Student: What surface does this nanobody cover on its target, a GIY-YIG nuclease family protein from Alphaproteobacteria?

The target sequence is: MRTYFVYILASQPHGTLYVGVTNDLLSRVEAHRNGEGSKFTSRYNVGLLVHYELFTDIEQAIQREKSLKRYRRDWKINLIERENPNWQDLYPKLRALPGNASDAPGAGLGPRDKPEDDNG

The starting nanobody is: QVQLVESGGGLVQAGGSLRLSCAASGFTSDDYIMAWFRRAPGKEREFVAYIRLPTDSTEYTDSVKGRFTISRDHAKNTVSLQMNSLRPEDTAVYYCAKLNFRRRGSEWYWGQGTRVTVSA

Predicted complex (target, then binder):
């Protein structure tokens, strides 16, 4: 079962916002945080994961990502604060989870992320 | 080792109710996404509902909105699906699932399934 995520990154609470879609949330957010995700997020130091939404249908995920990109800034802020009022960075918690029972399947698979509209 | 065990399935008449439970072990109660999926005879497994931590935010497929409620008991590390106003088309094997965030893609851990049959 493939999963897709629509996510929002921030430079800081109430800072610069970036909306993306991916099938590999941890790797994609890590790339942004390391300055390897897009010119926009690197230029504006946008790397705090402040919101994400799960999808099992890629077309629904793409539609949602496009919709969120058209949101007014105050609507994006309200969306973030509904579930994350303190603008906590969600990435360290996702990265630190003991997510597998030690099996490392398929090492060496290349990334399959297809960032849309990486340049703001 | 992650283990998910579903219970509460059975035979019920249309209009009736059932409550499914998923006992989870081998991981902490702070998992970010737990879900229910179902597989009707001759069909592919489909999404039913998920609950996202830490806010317990929920999402549902359209066909079950208003009838099904996903919830979580943090103390007992269980996830439940309250199913009301059941219809024959809800007949399926229901699976509890946990999303495991990983680099190179997230994966689902699956339970064994519990059968729900709704008779006319």
């Amino acid at each position: 079962m493939r999963t897709y995520f629509v996510y929002i990154l921030a430079s800081q609470p109430h800072g610069t916002l970036y909306v993306g879609v991916t099938n590999d949330l941890l790797s994609r957010v890590e790339a942004h945080r390391n300055g390897e995700g897009s010119k926009f997020t690197s230029r504006y130091n946008v790397g705090l994961l402040v919101h994400y939404e799960l999808f099992t249908d890629i077309e629904q995920a793409i539609q949602r990502e496009k919709s969120l990109k058209r949101y007014r800034r105050d609507w994006k802020i309200n969306l973030i604060e509904r579930e994350n009022p303190n603008w906590q960075d969600l990435y360290p918690k996702l990265r630190a989870l003991p997510g597998n029972a030690s099996d490392a399947p398929g090492a060496g698979l290349g990334p399959r992320d297809k960032p849309e509209d990486d340049n703001g | 080792q992650v283990q998910l065990v579903e219970s509460g399935g059975g035979l019920v008449q249309a209009g009736g109710s059932l409550r499914l439970s998923c006992a989870a072990s081998g991981f902490t109660s702070d998992d970010y996404i737990m879900a229910w999926f179902r597989r009707a005879p001759g069909k592919e497994r489909e999404f039913v509902a998920y609950i996202r931590l830490p806010t317990d935010s929920t999402e549902y497929t359209d066909s079950v909105k208003g009838r099904f409620t996903i919830s979580r008991d943090h103390a007992k590390n269980t996830v439940s699906l309250q199913m009301n106003s059941l219809r024959p088309e809800d007949t399926a094997v229901y699976y509890c699932a946990k999303l495991n965030f990983r680099r190179r893609g997230s994966e689902w851990y699956w339970g064994q399934g519990t059968r729900v049959t709704v008779s006319a």

Tutor: It covers a hydrophobic patch around the target's strand residues Phe5, Tyr52 and Leu54, bordered by helices and loops carrying Asp24, Glu30, Glu83 and Lys93. Numbering is sequential along each chain, with no antibody scheme. All structures and binding effects here are computed predictions, not measurements. Each candidate is made from, and compared with, the best design so far, called the template.

Student: What happens with D30Y, Y50V, L99V and R102L together?

Tutor: Predicted affinity is far lower, and no reliable pose emerges. In the template, binder Tyr50 rests on target Leu54 and binder Leu99 on target Phe5, while the other two positions only graze the surface. Two short valines may leave that hydrophobic patch poorly covered, but no single mutation can be blamed.

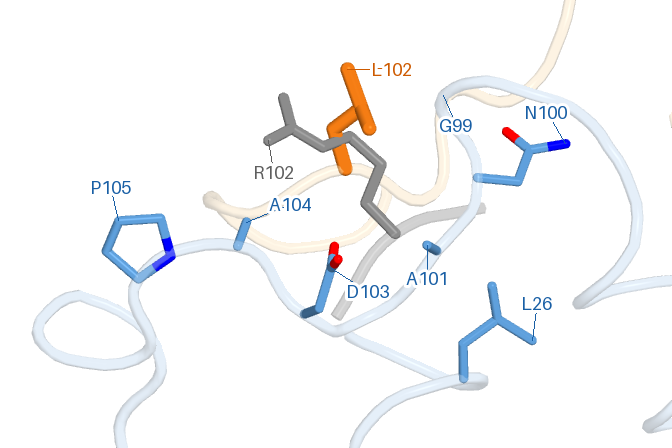
R102L near target Leu26 and Asn100, with the old side chain gray, the new one orange and target residues blue. Throughout, dashed lines are the polar contacts of just the one model drawn; some don't hold up in repeat predictions, and the text doesn't count them.

Student: And Y50L alone?

Tutor: It scores far below the template. The binder's Tyr50 lies against target Leu54, and with leucine the nanobody has no dependable placement. Hydrophobicity alone seems insufficient here; the ring's reach or its hydroxyl may matter.

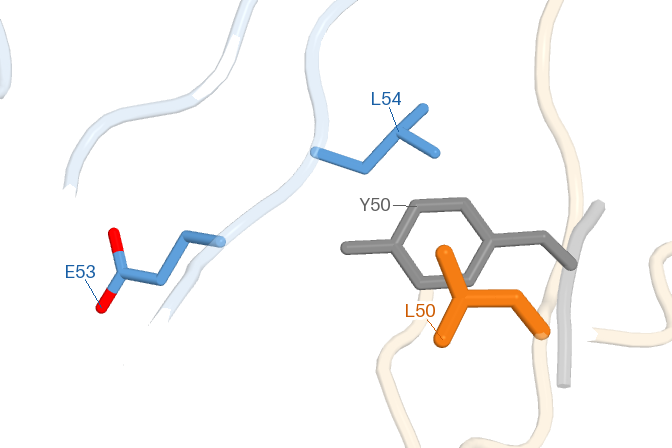
Y50L beside target Glu53 and Leu54.

Student: How about Y32L, L53V, F101Y and R104Y?

Tutor: This candidate is expected to be a much weaker binder, and its pose is uncertain. In the template, binder Phe101 nestles among target Phe5, Leu26, Tyr52 and Leu94, where an added hydroxyl could be costly to bury. Binder Tyr32 and Arg104 also touch the target, so the cause may be shared.

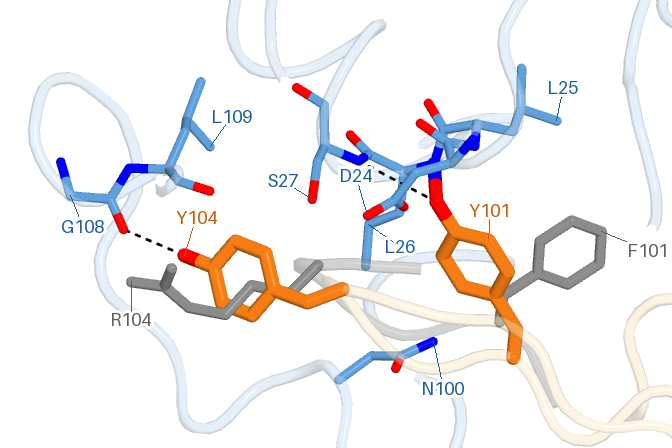
F101Y and R104Y near target Asp24, Leu25, Leu26 and Ser27.

Student: What does L99T do?

Tutor: It is predicted to be damaging. Binder Leu99 leans on target Phe5, whereas the threonine version finds no convincing pose. A shorter, more polar side chain is probably a poor partner for that ring.

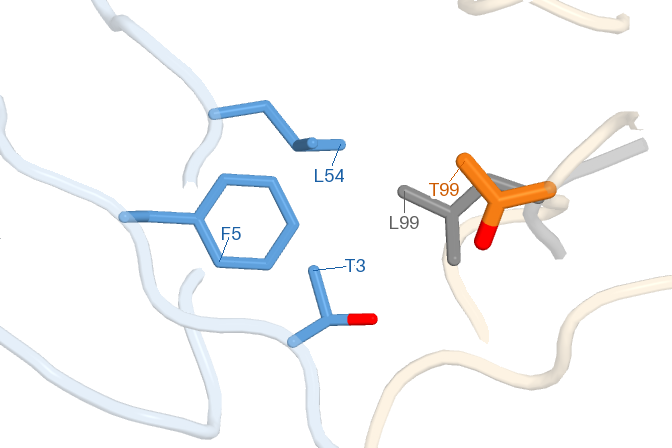
L99T with target Thr3, Phe5 and Leu54.

Student: What about P54D, in CDR2?

Tutor: The predicted effect is positive, and this candidate becomes the template. Neither proline nor aspartate makes a consistent contact with the target here, so the contacts don't explain the gain.

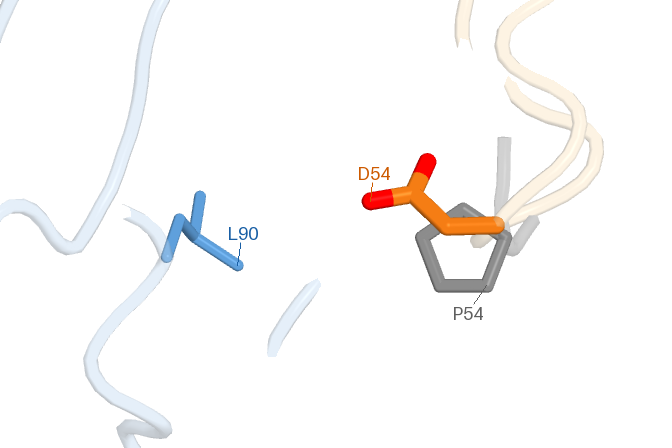
P54D near target Leu90.

Student: How does R104G fare?

Tutor: It is predicted to be tolerated, scoring about level, so the template stays. Binder residue 104 hydrogen-bonds to target Asp24 through its backbone, which glycine does too. The arginine side chain appears dispensable.

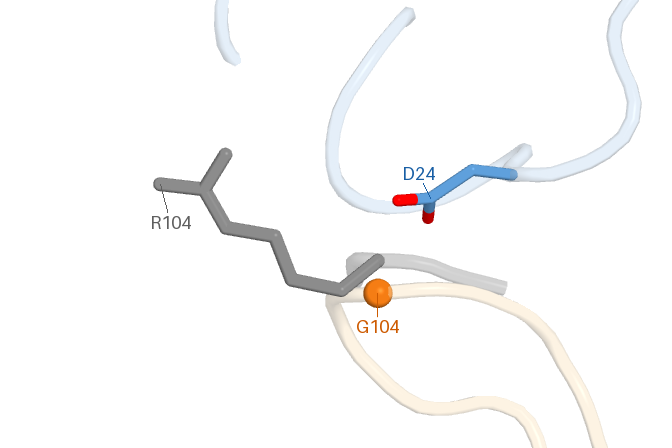
R104G beside target Asp24, with the old binder laid onto the new pose.

Student: And R102H?

Tutor: Predicted affinity is lower. Either residue only skims the target around Asp24 and Leu26, but other contacts rearrange. Despite some new ones, binder Phe101 leaves target Tyr52, and binder Arg104 loses its backbone bond to target Asp24. The cost may come indirectly, through the shape of CDR3.

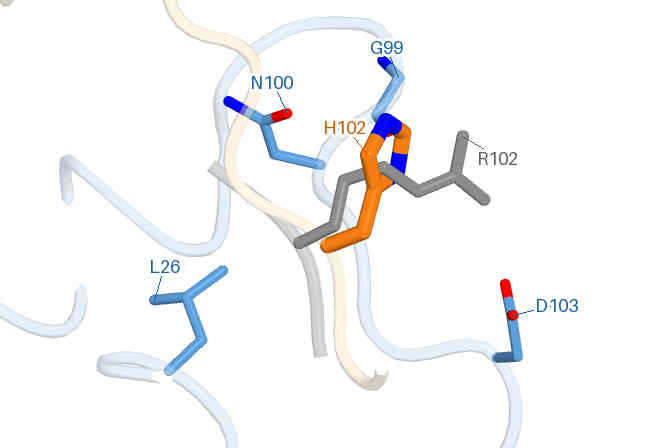
R102H near target Leu26, Gly99, Asn100 and Asp103.

Student: What comes of R52K?

Tutor: It is predicted to be advantageous and joins P54D in the template. Binder Arg52 touches and hydrogen-bonds to target Tyr52. Lysine keeps that contact, bonds to the tyrosine's backbone and forms a salt bridge with target Glu83, which arginine makes in the starting design but not after P54D. The shorter cation may fit more easily between the two partners.

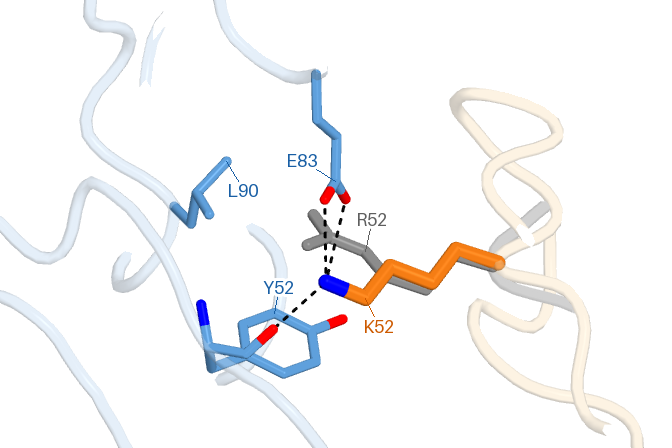
R52K with target Tyr52, Glu83 and Leu90.

Student: What about T55S?

Tutor: Predicted affinity is about the same, and the template keeps threonine. Binder Thr55 sits against target Glu83 and hydrogen-bonds to it, while serine hardly reaches it. That bond apparently adds little, perhaps because water can replace it.

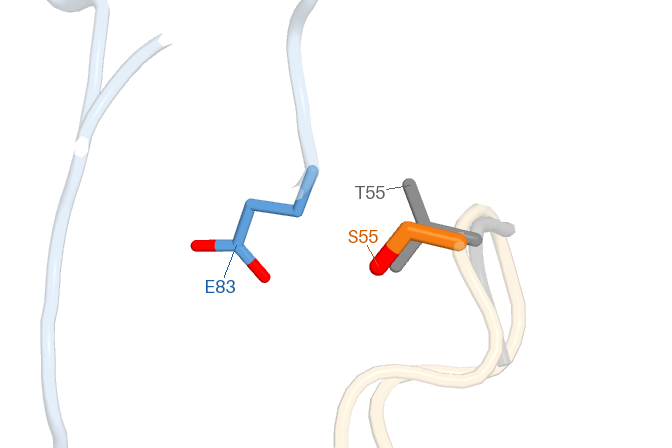
T55S beside target Glu83.

Student: Suppose Y32A, K52Y, F101L and R104S are combined?

Tutor: The predicted effect is strongly negative, with no trustworthy pose. Tyrosine cannot replace the salt bridge from binder Lys52 to target Glu83, and leucine offers less surface than binder Phe101 to target Phe5, Tyr52 and Leu94. Alanine also removes the ring that meets target Leu97. Any of these could contribute.

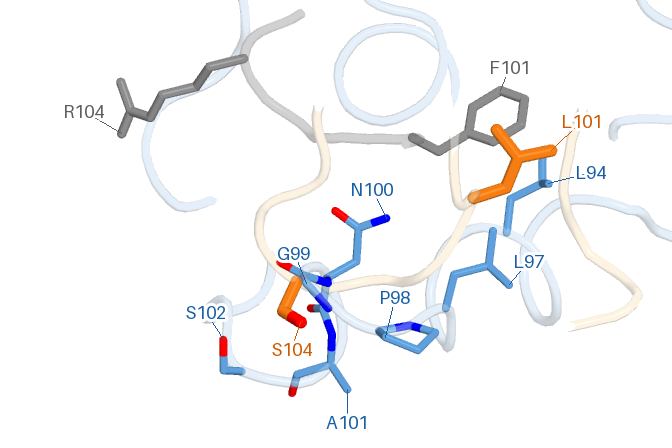
F101L and R104S near target Leu94, Leu97 and Asn100, with the variant laid onto the earlier design's pose.

Student: And N100F, R104H, G105S and W108I?

Tutor: That candidate scores far below the template. Binder Trp108 spans target Met1 and Leu54 and hydrogen-bonds to target Thr3; isoleucine merely rests against that threonine. The nanobody shifts, and its new Phe100 finds no steady partner, although its His104 bonds to target Asp24 through the backbone. Losing the broad indole is a plausible cause, though it isn't isolated.

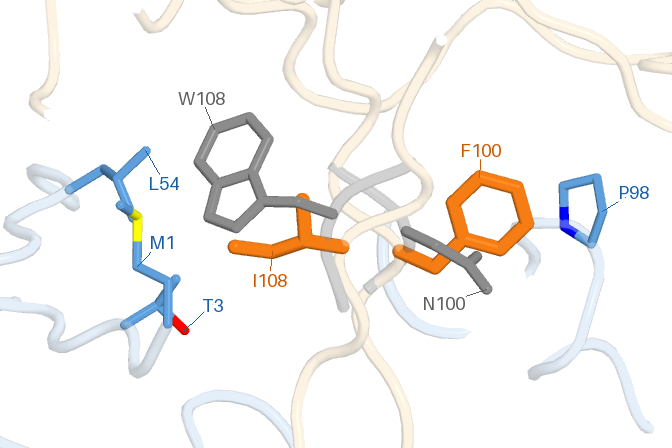
W108I and N100F with target Met1, Thr3, Leu54 and Pro98.

Student: What about Y32N, T55S, N100F and R104G?

Tutor: This is expected to be a stronger binder, and all four mutations enter the template. Where binder Asn100 only brushes target Pro98, phenylalanine lies against both Leu97 and Pro98 of the target. Binder Gly104 makes the backbone bond to target Asp24, and binder Asp54 now meets target Lys93, while the binder's Asn32 and Ser55 make only faint contact. Since T55S and R104G each change little alone, the new hydrophobic packing is an attractive explanation, but it can't be separated from Y32N or a combined effect.

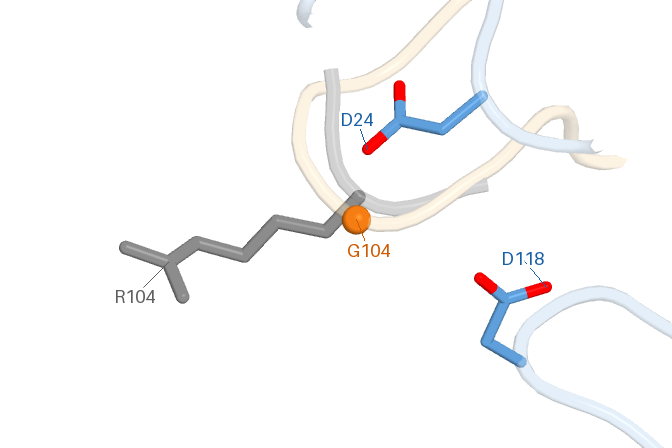
R104G near target Asp24 and Asp118, with the old binder laid onto the new pose.

Student: How does S106A compare?

Tutor: It scores level with the template and isn't carried forward. Serine and alanine both sit against target Phe5, suggesting that the hydroxyl is unimportant.

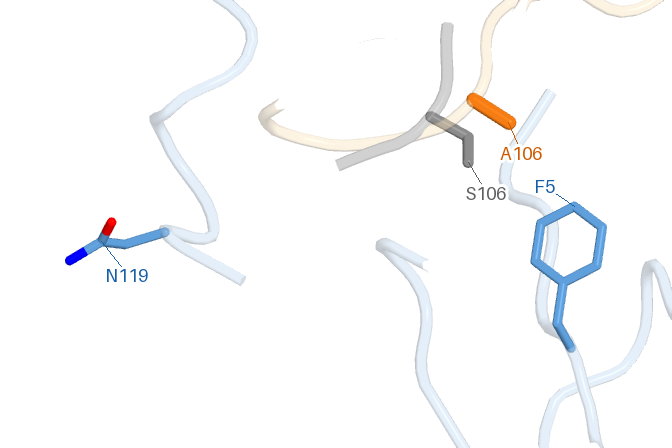
S106A with target Phe5 and Asn119.

Student: And D56G?

Tutor: The predicted effect is neutral, so the template stands. The pose moves, but neither residue holds a contact with the target, consistent with a position that contributes little.

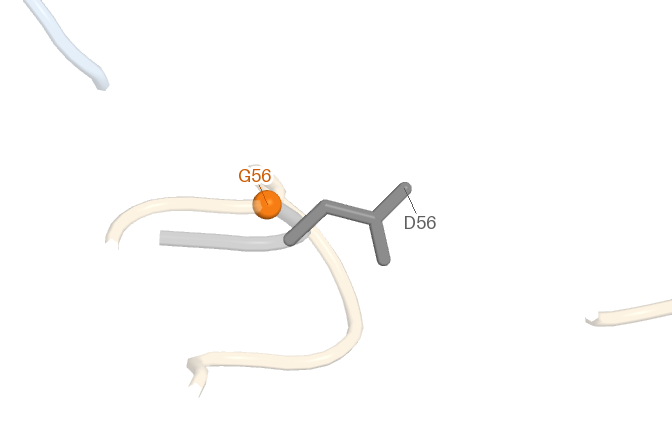
D56G, with no target residue close enough to be drawn.

Student: What do N32D, D56G, G104R and S106A do together?

Tutor: They are predicted to be damaging. The restored binder Arg104 lacks glycine's backbone bond to target Asp24, and in the altered pose binder Arg103 loses its packing with target Leu26 and its salt bridge to target Glu30. A new bridge from binder Asp31 to target Lys93 apparently doesn't compensate. Single swaps at binder positions 56, 104 and 106 are neutral, so N32D or the combination may be responsible.

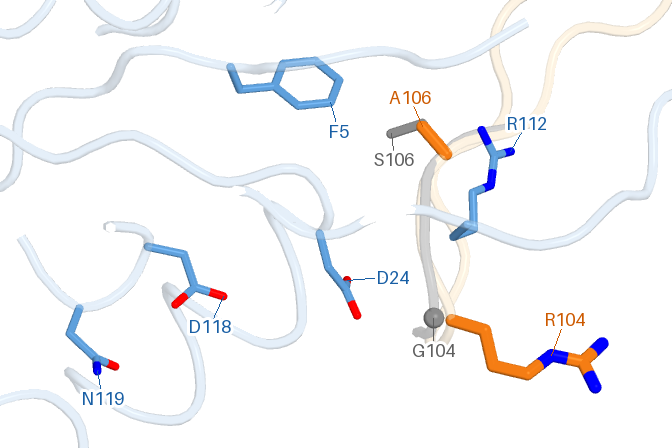
G104R and S106A near target Phe5, Asp24 and Arg112.

Student: How about Y50L, L99W, F100Y and G104Y?

Tutor: Predicted affinity is much lower. Binder Leu50 still touches target Leu54 but cannot hydrogen-bond to its backbone as tyrosine does. Binder Tyr100 lies on target Ser102 instead of Leu97 and Pro98, and binder Tyr104 loses the bond to target Asp24. The bulky binder Trp99 keeps contact with target Phe5, but the nanobody moves and its Asp54 loses a salt bridge to target Lys93. Several losses probably add up.

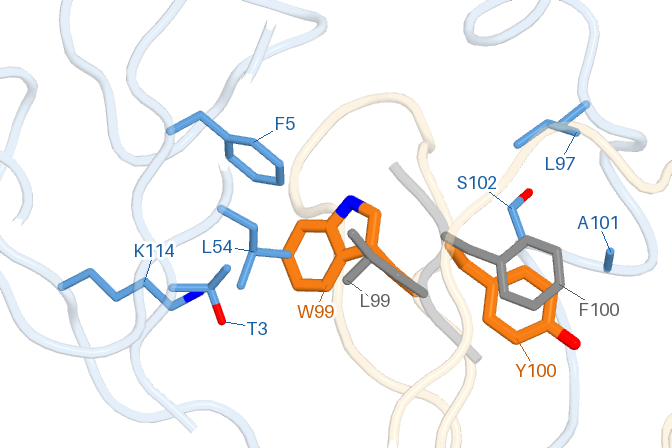
F100Y and L99W with target Thr3, Phe5, Leu97 and Ser102.

Student: What is the effect of E107Y?

Tutor: It is predicted to be tolerated, without displacing the template. Binder Glu107 has no regular partner, while tyrosine reaches target Leu109 in a shifted pose. An extra contact outside the main patch need not bring a gain.

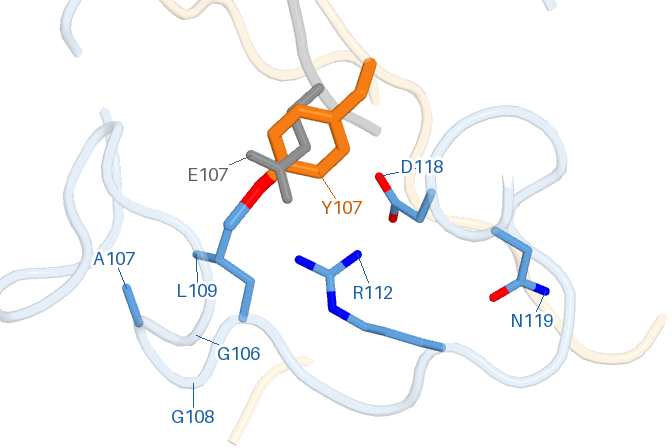
E107Y near target Gly108, Leu109 and Arg112.

Student: And D31G, G104M, G105Y and E107L?

Tutor: This candidate is expected to be a weaker binder. Binder Gly31 gives up aspartate's contact with target Lys93, and as the pose changes, binder Ile33 and Ser106 come away from target Tyr52 and Phe5, respectively. Binder Met104 keeps the backbone bond to target Asp24, but the new tyrosine and leucine find little to touch. The added bulk may unsettle CDR3, though the individual effects are unresolved.

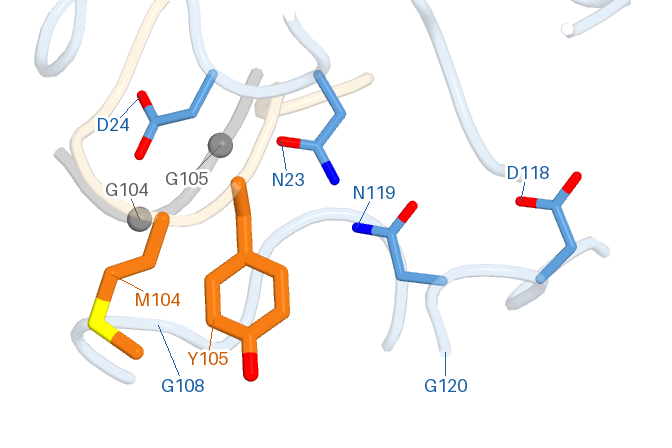
G104M and G105Y near target Asn23, Asp24 and Gly108.

Student: What happens with Y50D?

Tutor: It scores below the template. Binder Tyr50 both covers target Leu54 and hydrogen-bonds to its backbone, whereas aspartate scarcely reaches it. Taken with Y50L, this suggests that the site favors a long aromatic side chain with a polar tip.

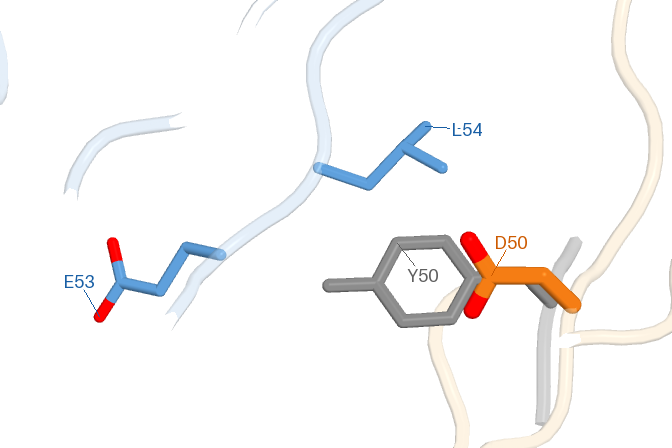
Y50D beside target Glu53 and Leu54.

Student: Which design comes out best overall?

Tutor: The one carrying Y32N, R52K, P54D, T55S, N100F and R104G. Its predicted affinity is far higher than the starting nanobody's, and its interface is modelled with confidence.

Its sequence is: QVQLVESGGGLVQAGGSLRLSCAASGFTSDDNIMAWFRRAPGKEREFVAYIKLDSDSTEYTDSVKGRFTISRDHAKNTVSLQMNSLRPEDTAVYYCAKLFFRRGGSEWYWGQGTRVTVSA

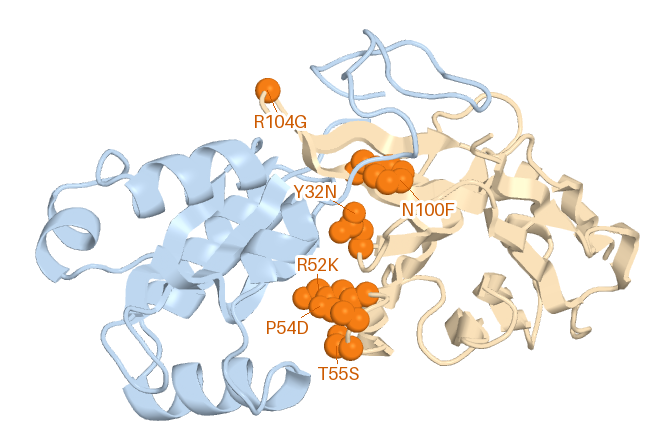
The whole final complex, with the target pale blue, the binder pale orange and side chains that differ from the start as orange spheres.

Student: So what does this target want from a binder?

Tutor: The predictions favor a hydrophobic, largely aromatic center. Single mutations support binder Tyr50 on target Leu54 and binder Leu99 on target Phe5. Contacts and combined mutations point, less directly, to binder Phe101 among target Phe5, Leu25, Tyr52 and Leu94, binder Trp108 across target Met1, Thr3 and Leu54, and binder Phe100 on target Leu97 and Pro98.

Around that center they favor complementary charges: binder Lys52 with target Glu83, binder Arg103 with target Glu30, and binder Asp54 with target Lys93, although the gain from P54D appears before that bridge does. Binder position 104 meets target Asp24 through its backbone, so glycine suffices, and binder positions 55, 56, 106 and 107 each accept the single mutation tried.

They disfavor smaller replacements for binder Tyr50 or Leu99, histidine in place of binder Arg102 despite its light contact, and combinations that strip the central rings or crowd CDR3 with bulky side chains.